The binder, a nanobody, covered a surface of strands, loops and helices on a cysteine-rich CPCC domain-containing protein from Actinomycetes. All structures and binding effects here were predicted, not measured, and could be mistaken.

Target sequence: MDTPAKYPCPCCGHRTYTERPGSYEICSVCFWEDDDIQLRWPDRPGGANSLSLIDAQRAYAEMGAMEYRFTGIVRMAAPDEPLDDGWRPIDLTVDDFEPMGTGHAPWPADPTALYWWRPTFWRRRS

Starting nanobody: QVQLVESGGGLVQAGGSLRLSCAASGRTFSINLVGWFRQAPGKERDIVAAIKWRRGRTYYADSVKGRFTISRDNAKNTVYLQMNSLKPEDTAVYYCNAEFYDEKSGEYYDSWGQGTQVTVSS

Computed backbone of the complex, before any changes:
């Protein structure tokens, strides 16, 4: 029996993860591995995933997996794996991400605050 | 440069078993992901199984789930594909693909082996 999915994959937007960001679960829909470093710095390649999150989102939109070579082991989202409410890909012209390579703010206590599309995004001006 | 060498292919009757190996050699590197792919005549190369190196998690195409097992030997930089309950439709050239982190460049790259033939007779 499949465990109900509760948390969105930031590559495809579907609620395929059973844990909050940083679980290192692999999304069954797009094959993105849940690396919260790459969620916090989405232009960074070279974490659990060789592509950055931004590049993986583009690949998913084009070919249905975070990278072409995985198209044969992913699947379409199940009915109990909907898109998260309000989900959209990253748009760097409007989404404010912390720069890399400088002193870092503390991690948010709730890692779901890293979800840029939600009103609770930690860098969203209120 | 990293080289991948597959071995263990051959001819086997339906219902039989084979074990493929993929050995990596070359410069110092960190393995991130290894996949087994197969290509039957007239078809595209398709992923069969994958292993993420960090935690050893494994993933399978539906057509082989329950019959094939991917595993690794960290000391030998070798990945195995144990193929059980083989069927004629498993006949293909099997390739390994490995993704590496190059510490000097800070970039990932991947390499393909040259392939090993698996033929399953009915």
């Amino acid at each position: 029996m499949d465990t109900p999915a509760k948390y969105p994959c930031p590559c495809c937007g579907h609620r395929t993860y059973t844990e909050r960001p940083g679980s290192y679960e692999i999304c069954s829909v797009c094959f993105w591995e849940d690396d919260d470093i790459q969620l916090r710095w989405p232009d960074r390649p070279g974490g659990a995933n060789s592509l950055s999150l931004i590049d993986a989102q583009r690949a998913y939109a084009e070919m249905g997996a975070m990278e072409y070579r995985f198209t044969g082991i992913v699947r379409m989202a199940a009915p109990d794996e909907p898109l998260d409410d309000g989900w959209r890909p990253i748009d760097l012209t409007v989404d404010d991400f912390e720069p890399m390579g400088t002193g870092h703010a503390p991690w948010p206590a709730d890692p779901t605050a890293l979800y840029w599309w939600r009103p609770t995004f930690w860098r969203r001006r209120s | 440069q990293v080289q991948l060498v597959e071995s263990g292919g051959g001819l086997v009757q339906a219902g039989g078993s084979l074990r493929l190996s993929c050995a990596a050699s070359g410069r110092t590197f960190s393995i991130n992901l290894v996949g087994w792919f197969r290509q039957a005549p007239g078809k595209e190369r398709d992923i069969v199984a994958a292993i993420k190196w960090r935690r050893g998690r494994t993933y399978y195409a539906d057509s082989v789930k329950g019959r094939f097992t991917i595993s690794r030997d960290n000391a030998k930089n070798t990945v195995y594909l144990q193929m059980n309950s083989l069927k004629p439709e498993d006949t293909a050239v099997y390739y390994c693909n490995a993704e590496f982190y190059d510490e000097k460049s800070g970039e990932y790259y991947d390499s393909w082996g040259q392939g090993t033939q698996v033929t399953v007779s009915s």

Numbering runs sequentially along each chain, not by an antibody scheme. Each mutant was compared with the parent sequence, the best design up to that point.

## Mutant 1

Changing Asn32 to Ala and Leu33 to His in CDR1 seemed to hurt predicted binding badly. Asn32 had grazed the target's Ala48, and Leu33 had rested against its Phe70. The mutant had no reliable docked position, so neither substitution could be singled out.

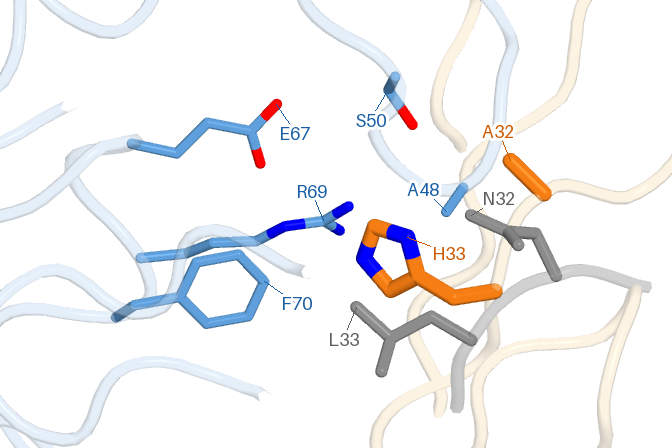
Asn32 to Ala and Leu33 to His near target Ala48, Arg69 and Phe70, with old side chains gray, new ones orange and target residues blue. These views use one predicted model apiece and draw its polar contacts as dashes; the text goes by what most predictions agree on, which may be fewer bonds.

## Mutant 2

Relative to the parent sequence, Lys52 to Arg and Arg54 to Leu in CDR2, with Tyr108 to His in CDR3, weakened the predicted association. Arg52 kept the salt bridge to the target's Glu33 but lacked lysine's hydrogen bond to the Ala48 backbone. Leu54 lost the target's Tyr24, while His108 moved its hydrogen bond from the backbone of Gly47 to that of Ser50.

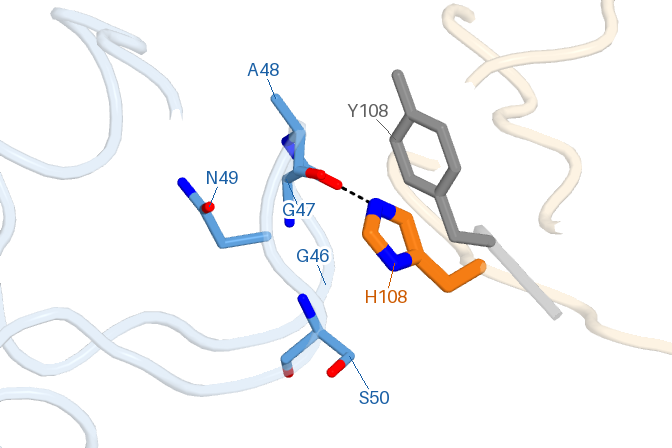
Tyr108 to His beside target Gly46 to Ser50, with the old binder overlaid on the new pose.

## Mutant 3

With Arg55 to Ser and Arg57 to Leu in place in CDR2, predicted binding fell. One arginine had leaned on the target's Tyr24 and the other had hydrogen-bonded to its backbone. The shorter replacements made no lasting contact, and the binder shifted.

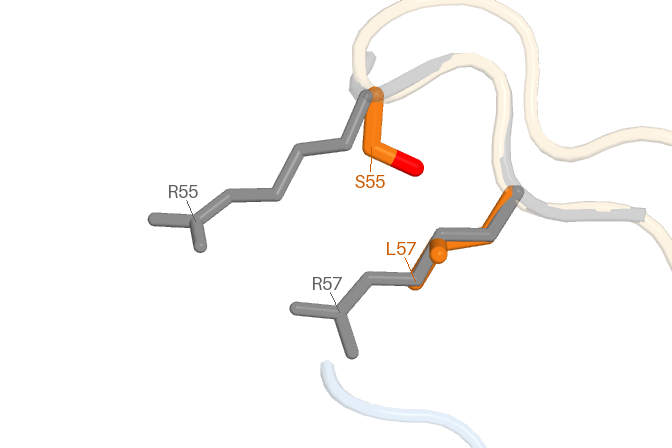
Arg55 to Ser and Arg57 to Leu, with the old binder overlaid on the new pose and no target residue near enough to draw.

## Mutant 4

What Asn97 to Val did, basically, was reduce predicted binding. This CDR3 asparagine had hydrogen-bonded to the target's Arg69. Valine has no side-chain acceptor and lost the contact, which probably explained the decline.

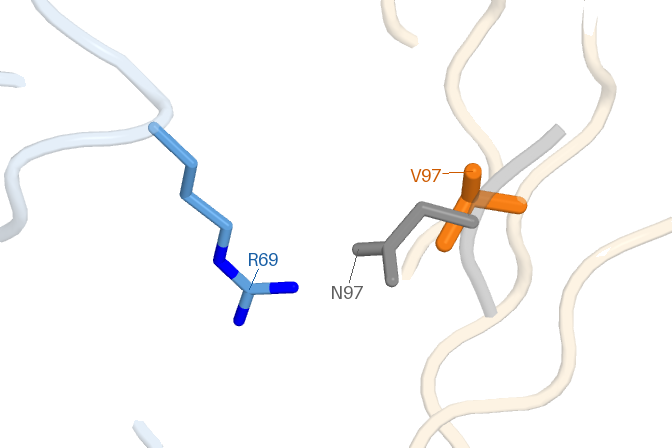
Asn97 to Val beside target Arg69.

## Mutant 5

If Lys52 to His and Gly106 to Tyr were made, binding would probably be improved, and this mutant became the parent sequence. His52 stayed against the target's Ile26, traded the Glu33 salt bridge for a hydrogen bond, and bonded to the backbone of Tyr24 instead of Ala48. Position 106, in CDR3, made no consistent contact before or after. The binder's Asn32 also gained a hydrogen bond to Glu33, and its Arg55 a salt bridge to Glu19. Neither substitution was tested alone.

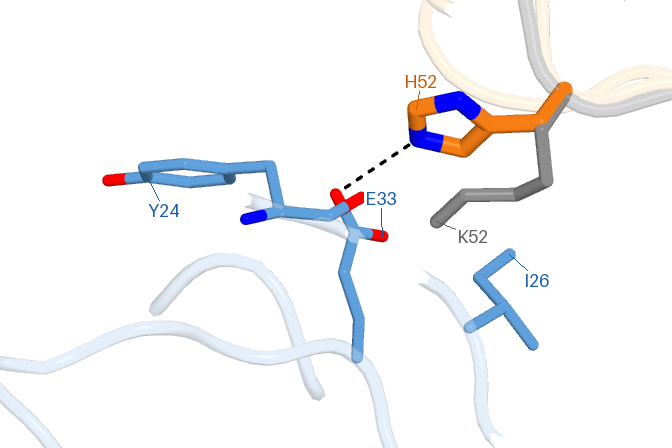
Lys52 to His among target Tyr24, Ile26 and Glu33, with the old binder overlaid on the new pose.

## Mutant 6

According to the structural model, Asn32 to Ile sharply decreased binding. Isoleucine only brushed the target's Glu33, where asparagine had made a hydrogen bond, and the binder's His52 lost its bond to Glu33 too. A hydrophobic group probably suited this polar spot poorly.

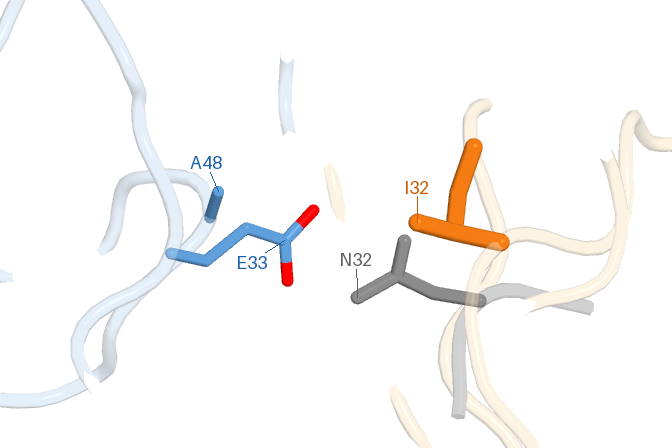
Asn32 to Ile near target Glu33 and Ala48.

## Mutant 7

The Tyr108 to Thr change seemed to help predicted binding and was carried forward. Tyrosine had lain against the target's Gly47 and Ala48, whereas threonine hydrogen-bonded to the Gly47 backbone and touched Ser50. The binder's Tyr106 now reached the target's Ile37, Arg44 and Gly46, suggesting that the smaller residue let CDR3 settle against the surface.

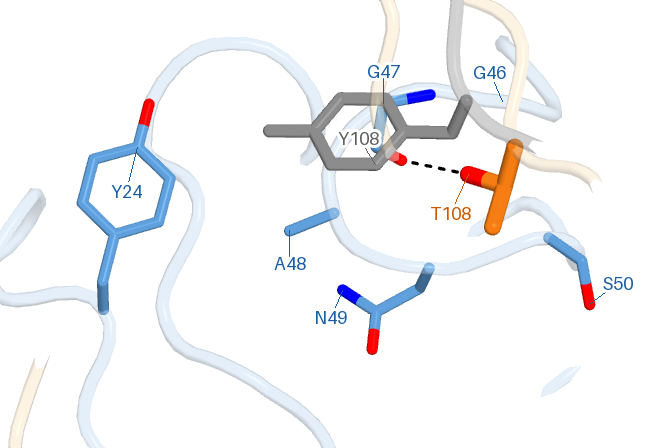
Tyr108 to Thr beside target Tyr24 and the loop from Gly46 to Ser50.

## Mutant 8

Relative to the parent sequence, His52 to Asn with Tyr59 to Trp in CDR2 greatly weakened the predicted association. His52 had contacted the target's Tyr24, Ile26 and Glu33, and Tyr59 its Ile26, Phe31 and Ile73. No dependable binding mode emerged. Asparagine may have been too short, tryptophan too bulky, or both.

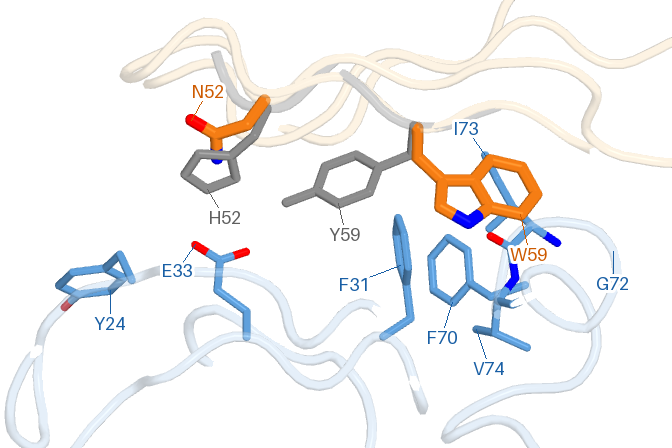
His52 to Asn and Tyr59 to Trp near target Tyr24, Phe31, Glu33 and Ile73, with the mutant overlaid on the earlier pose.

## Mutant 9

With Thr108 to Phe in place, predicted binding fell. The ring touched the target's Tyr24, Gly47 and Ala48 but could not replace threonine's hydrogen bond. The binder moved, and its Leu33 left the target's Phe31 and Phe70, again suggesting that bulk at 108 was unhelpful.

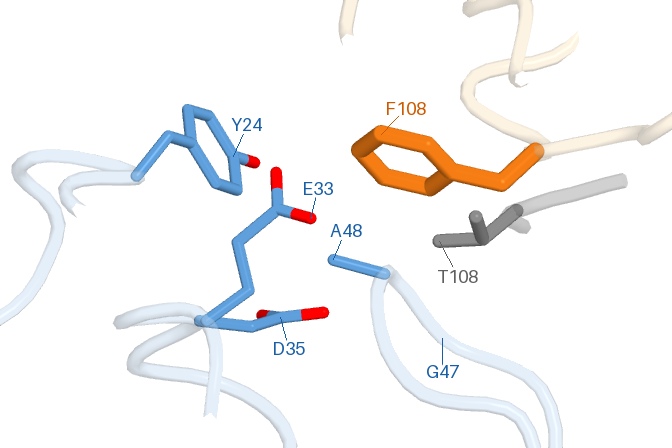
Thr108 to Phe near target Tyr24, Gly47 and Ala48, with the old binder overlaid on the new pose.

## Mutant 10

What Leu33 to Phe did, basically, was leave predicted binding about as it was, so leucine stayed. Phenylalanine kept contact with the target's Phe70 and exchanged Phe31 for Arg69. The site apparently accepted either hydrophobic side chain.

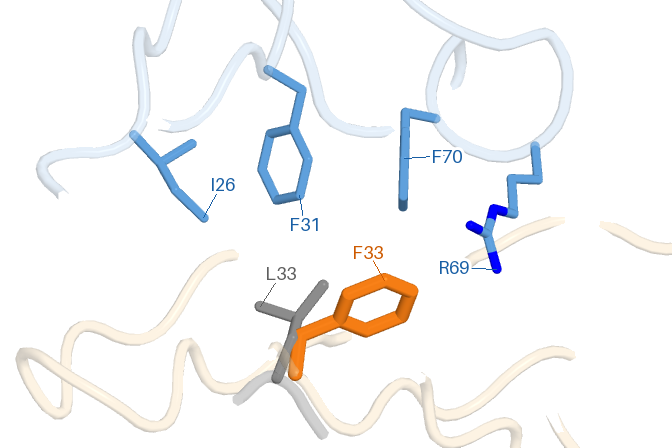
Leu33 to Phe among target Ile26, Phe31, Arg69 and Phe70.

## Mutant 11

If Arg55 to Asn and Asn97 to Ile were made, binding would probably be severely compromised. Arg55 had paired with the target's Glu19 and hydrogen-bonded to the Ser23 backbone, while the shorter, neutral asparagine merely skimmed Tyr24 and Glu25. Ile97 lost what had become a faint contact with the target's Arg69.

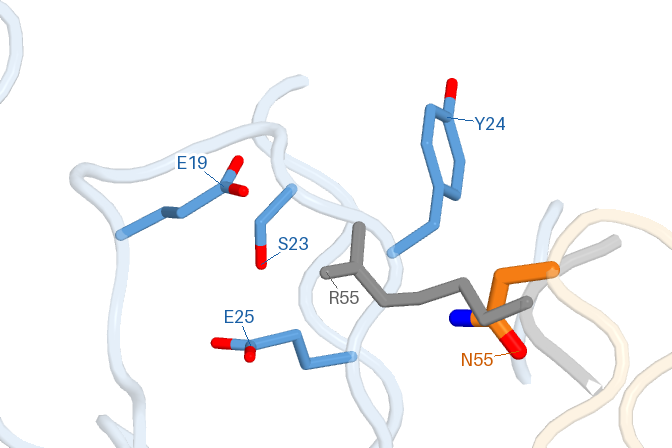
Arg55 to Asn near target Glu19, Ser23, Tyr24 and Glu25.

## Mutant 12

According to the structural model, Tyr59 to Val greatly decreased binding. Valine still touched the target's Phe31 and Ile73 but no longer reached Ile26, which the binder's His52 also lost. The tyrosine ring probably bridged this hydrophobic patch in a way valine could not.

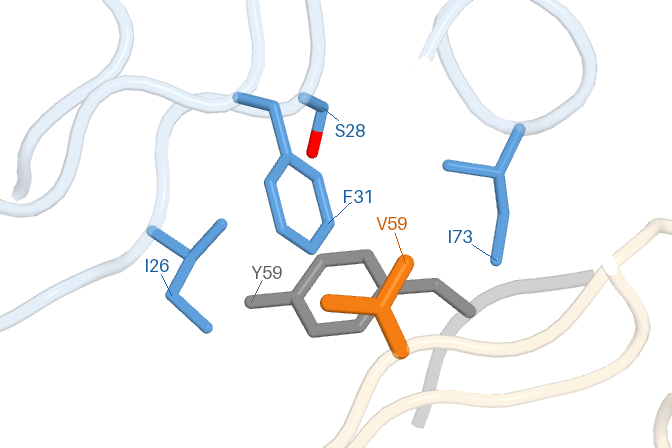
Tyr59 to Val among target Ile26, Ser28, Phe31 and Ile73.

## Mutant 13

Together, Asn32 to Asp, Arg55 to Lys and Phe100 to Tyr seemed to help predicted binding, and all were carried forward. Lys55 kept the hydrogen bond to the target's Ser23 backbone and lay along Tyr24 and Glu25, but lost the Glu19 salt bridge. Asp32 replaced a hydrogen bond to the target's Glu33 with a close approach of like charges. Position 100, in CDR3, stayed out of regular contact. These contacts did not explain the gain.

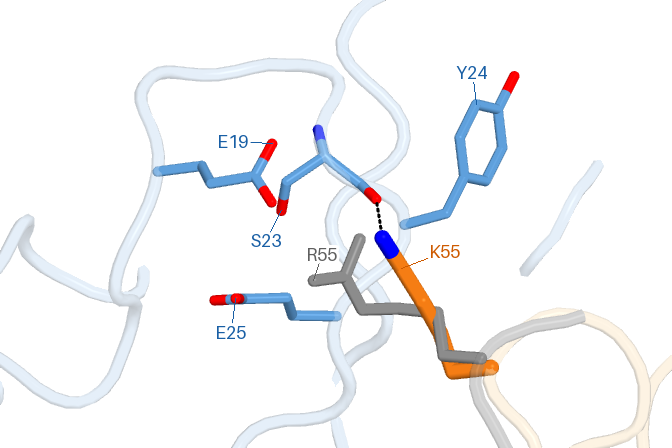
Arg55 to Lys near target Glu19, Ser23, Tyr24 and Glu25.

## Mutant 14

Relative to the parent sequence, Tyr59 to Lys markedly weakened the predicted association. Lysine kept the target's Ile26 and Phe31, reached Ile73 and hydrogen-bonded to Ser28, although the binder's Leu33, Lys55 and Tyr106 each lost a contact. A flexible, charged chain was probably a poor substitute for a ring on this hydrophobic patch.

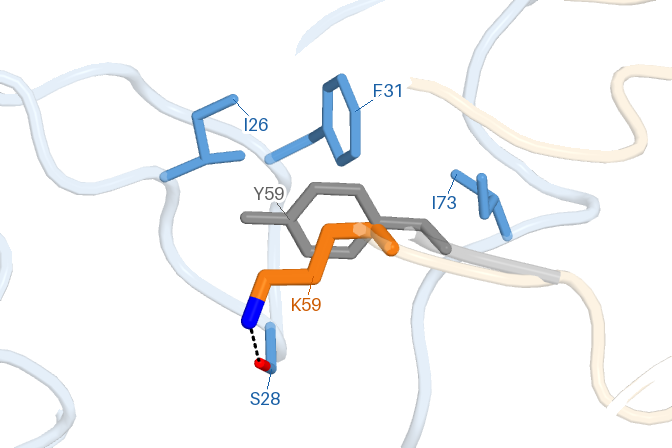
Tyr59 to Lys among target Ile26, Ser28, Phe31 and Ile73.

## Mutant 15

With His52 to Lys, Arg57 to Ser and Tyr101 to Met in place, predicted binding fell steeply. Lys52 restored the salt bridge to the target's Glu33, but Ser57 lost arginine's hydrogen bond to Ser28. Met101, in CDR3, gave up light contacts with the target's Tyr24, Gly47 and Ala48. The regained charge pair evidently did not offset the other changes.

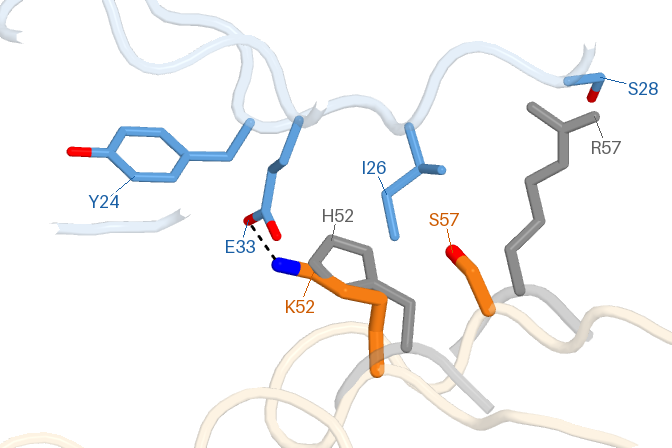
His52 to Lys and Arg57 to Ser near target Tyr24, Ile26, Ser28 and Glu33.

## Mutant 16

What Glu99 to Leu and Tyr106 to Ser did, basically, was reduce predicted binding drastically. Glu99, in CDR3, had formed a salt bridge with the target's Arg69, despite lying near Glu67. Tyr106 had hydrogen-bonded to the target's Asp35, covered Ile37 and Gly46, and used its backbone to bond with Arg44 and Gly47. Neither replacement held a contact and the binder shifted, so either loss could have mattered.

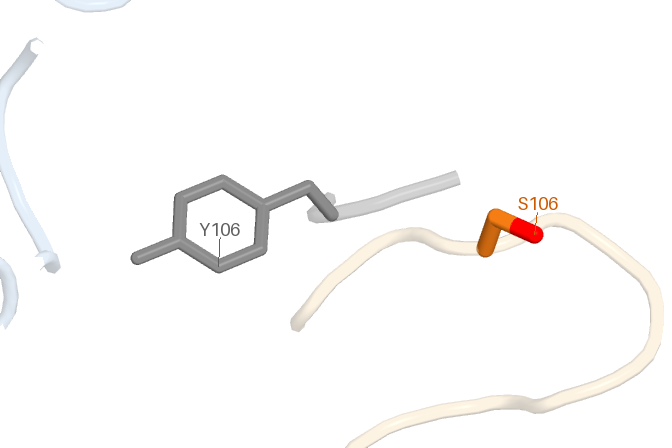
Tyr106 to Ser, with the old binder overlaid on the new pose and no target residue near enough to draw.

## The resulting design

Mutant 13 was the best overall, with a confidently modelled interface and far better predicted binding than the start. It carried Asn32 to Asp, Lys52 to His, Arg55 to Lys, Phe100 to Tyr, Gly106 to Tyr and Tyr108 to Thr.

Final nanobody: QVQLVESGGGLVQAGGSLRLSCAASGRTFSIDLVGWFRQAPGKERDIVAAIHWRKGRTYYADSVKGRFTISRDNAKNTVYLQMNSLKPEDTAVYYCNAEYYDEKSYETYDSWGQGTQVTVSS

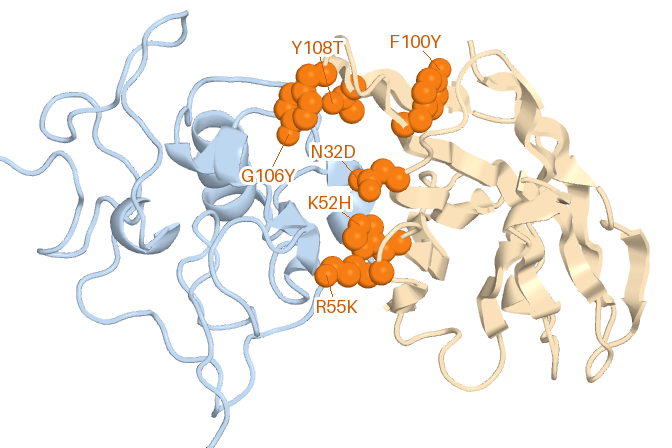
The final complex, with the target pale blue, the binder pale orange and side chains that differ from the start as orange spheres.

## What the predictions favored

On the target's hydrophobic patch of Ile26, Phe31, Phe70 and Ile73, the predictions favored tyrosine at binder position 59 and leucine or phenylalanine at 33. Framework Ile47 also lay there, while Phe37 and Glu44 met the target's Arg69 and Tyr68; none of these three was varied.

The target's Arg69 appeared to want polar partners, supplied by Asn97 and Glu99. Around the target's Ser23 to Ser28 and Glu33, the better designs had His52 and long basic residues at 54, 55 and 57. Along the target's Arg44 to Ser50 loop, they paired Tyr106 with the small, hydrogen-bonding Thr108. Support for positions 52, 54, 55, 57, 99 and 106 came only from combined substitutions.

The predictions argued against hydrophobic residues at 32 and 97, valine or lysine at 59, and a bulky ring in place of Thr108. An extra hydrogen bond or salt bridge did not by itself guarantee better predicted binding.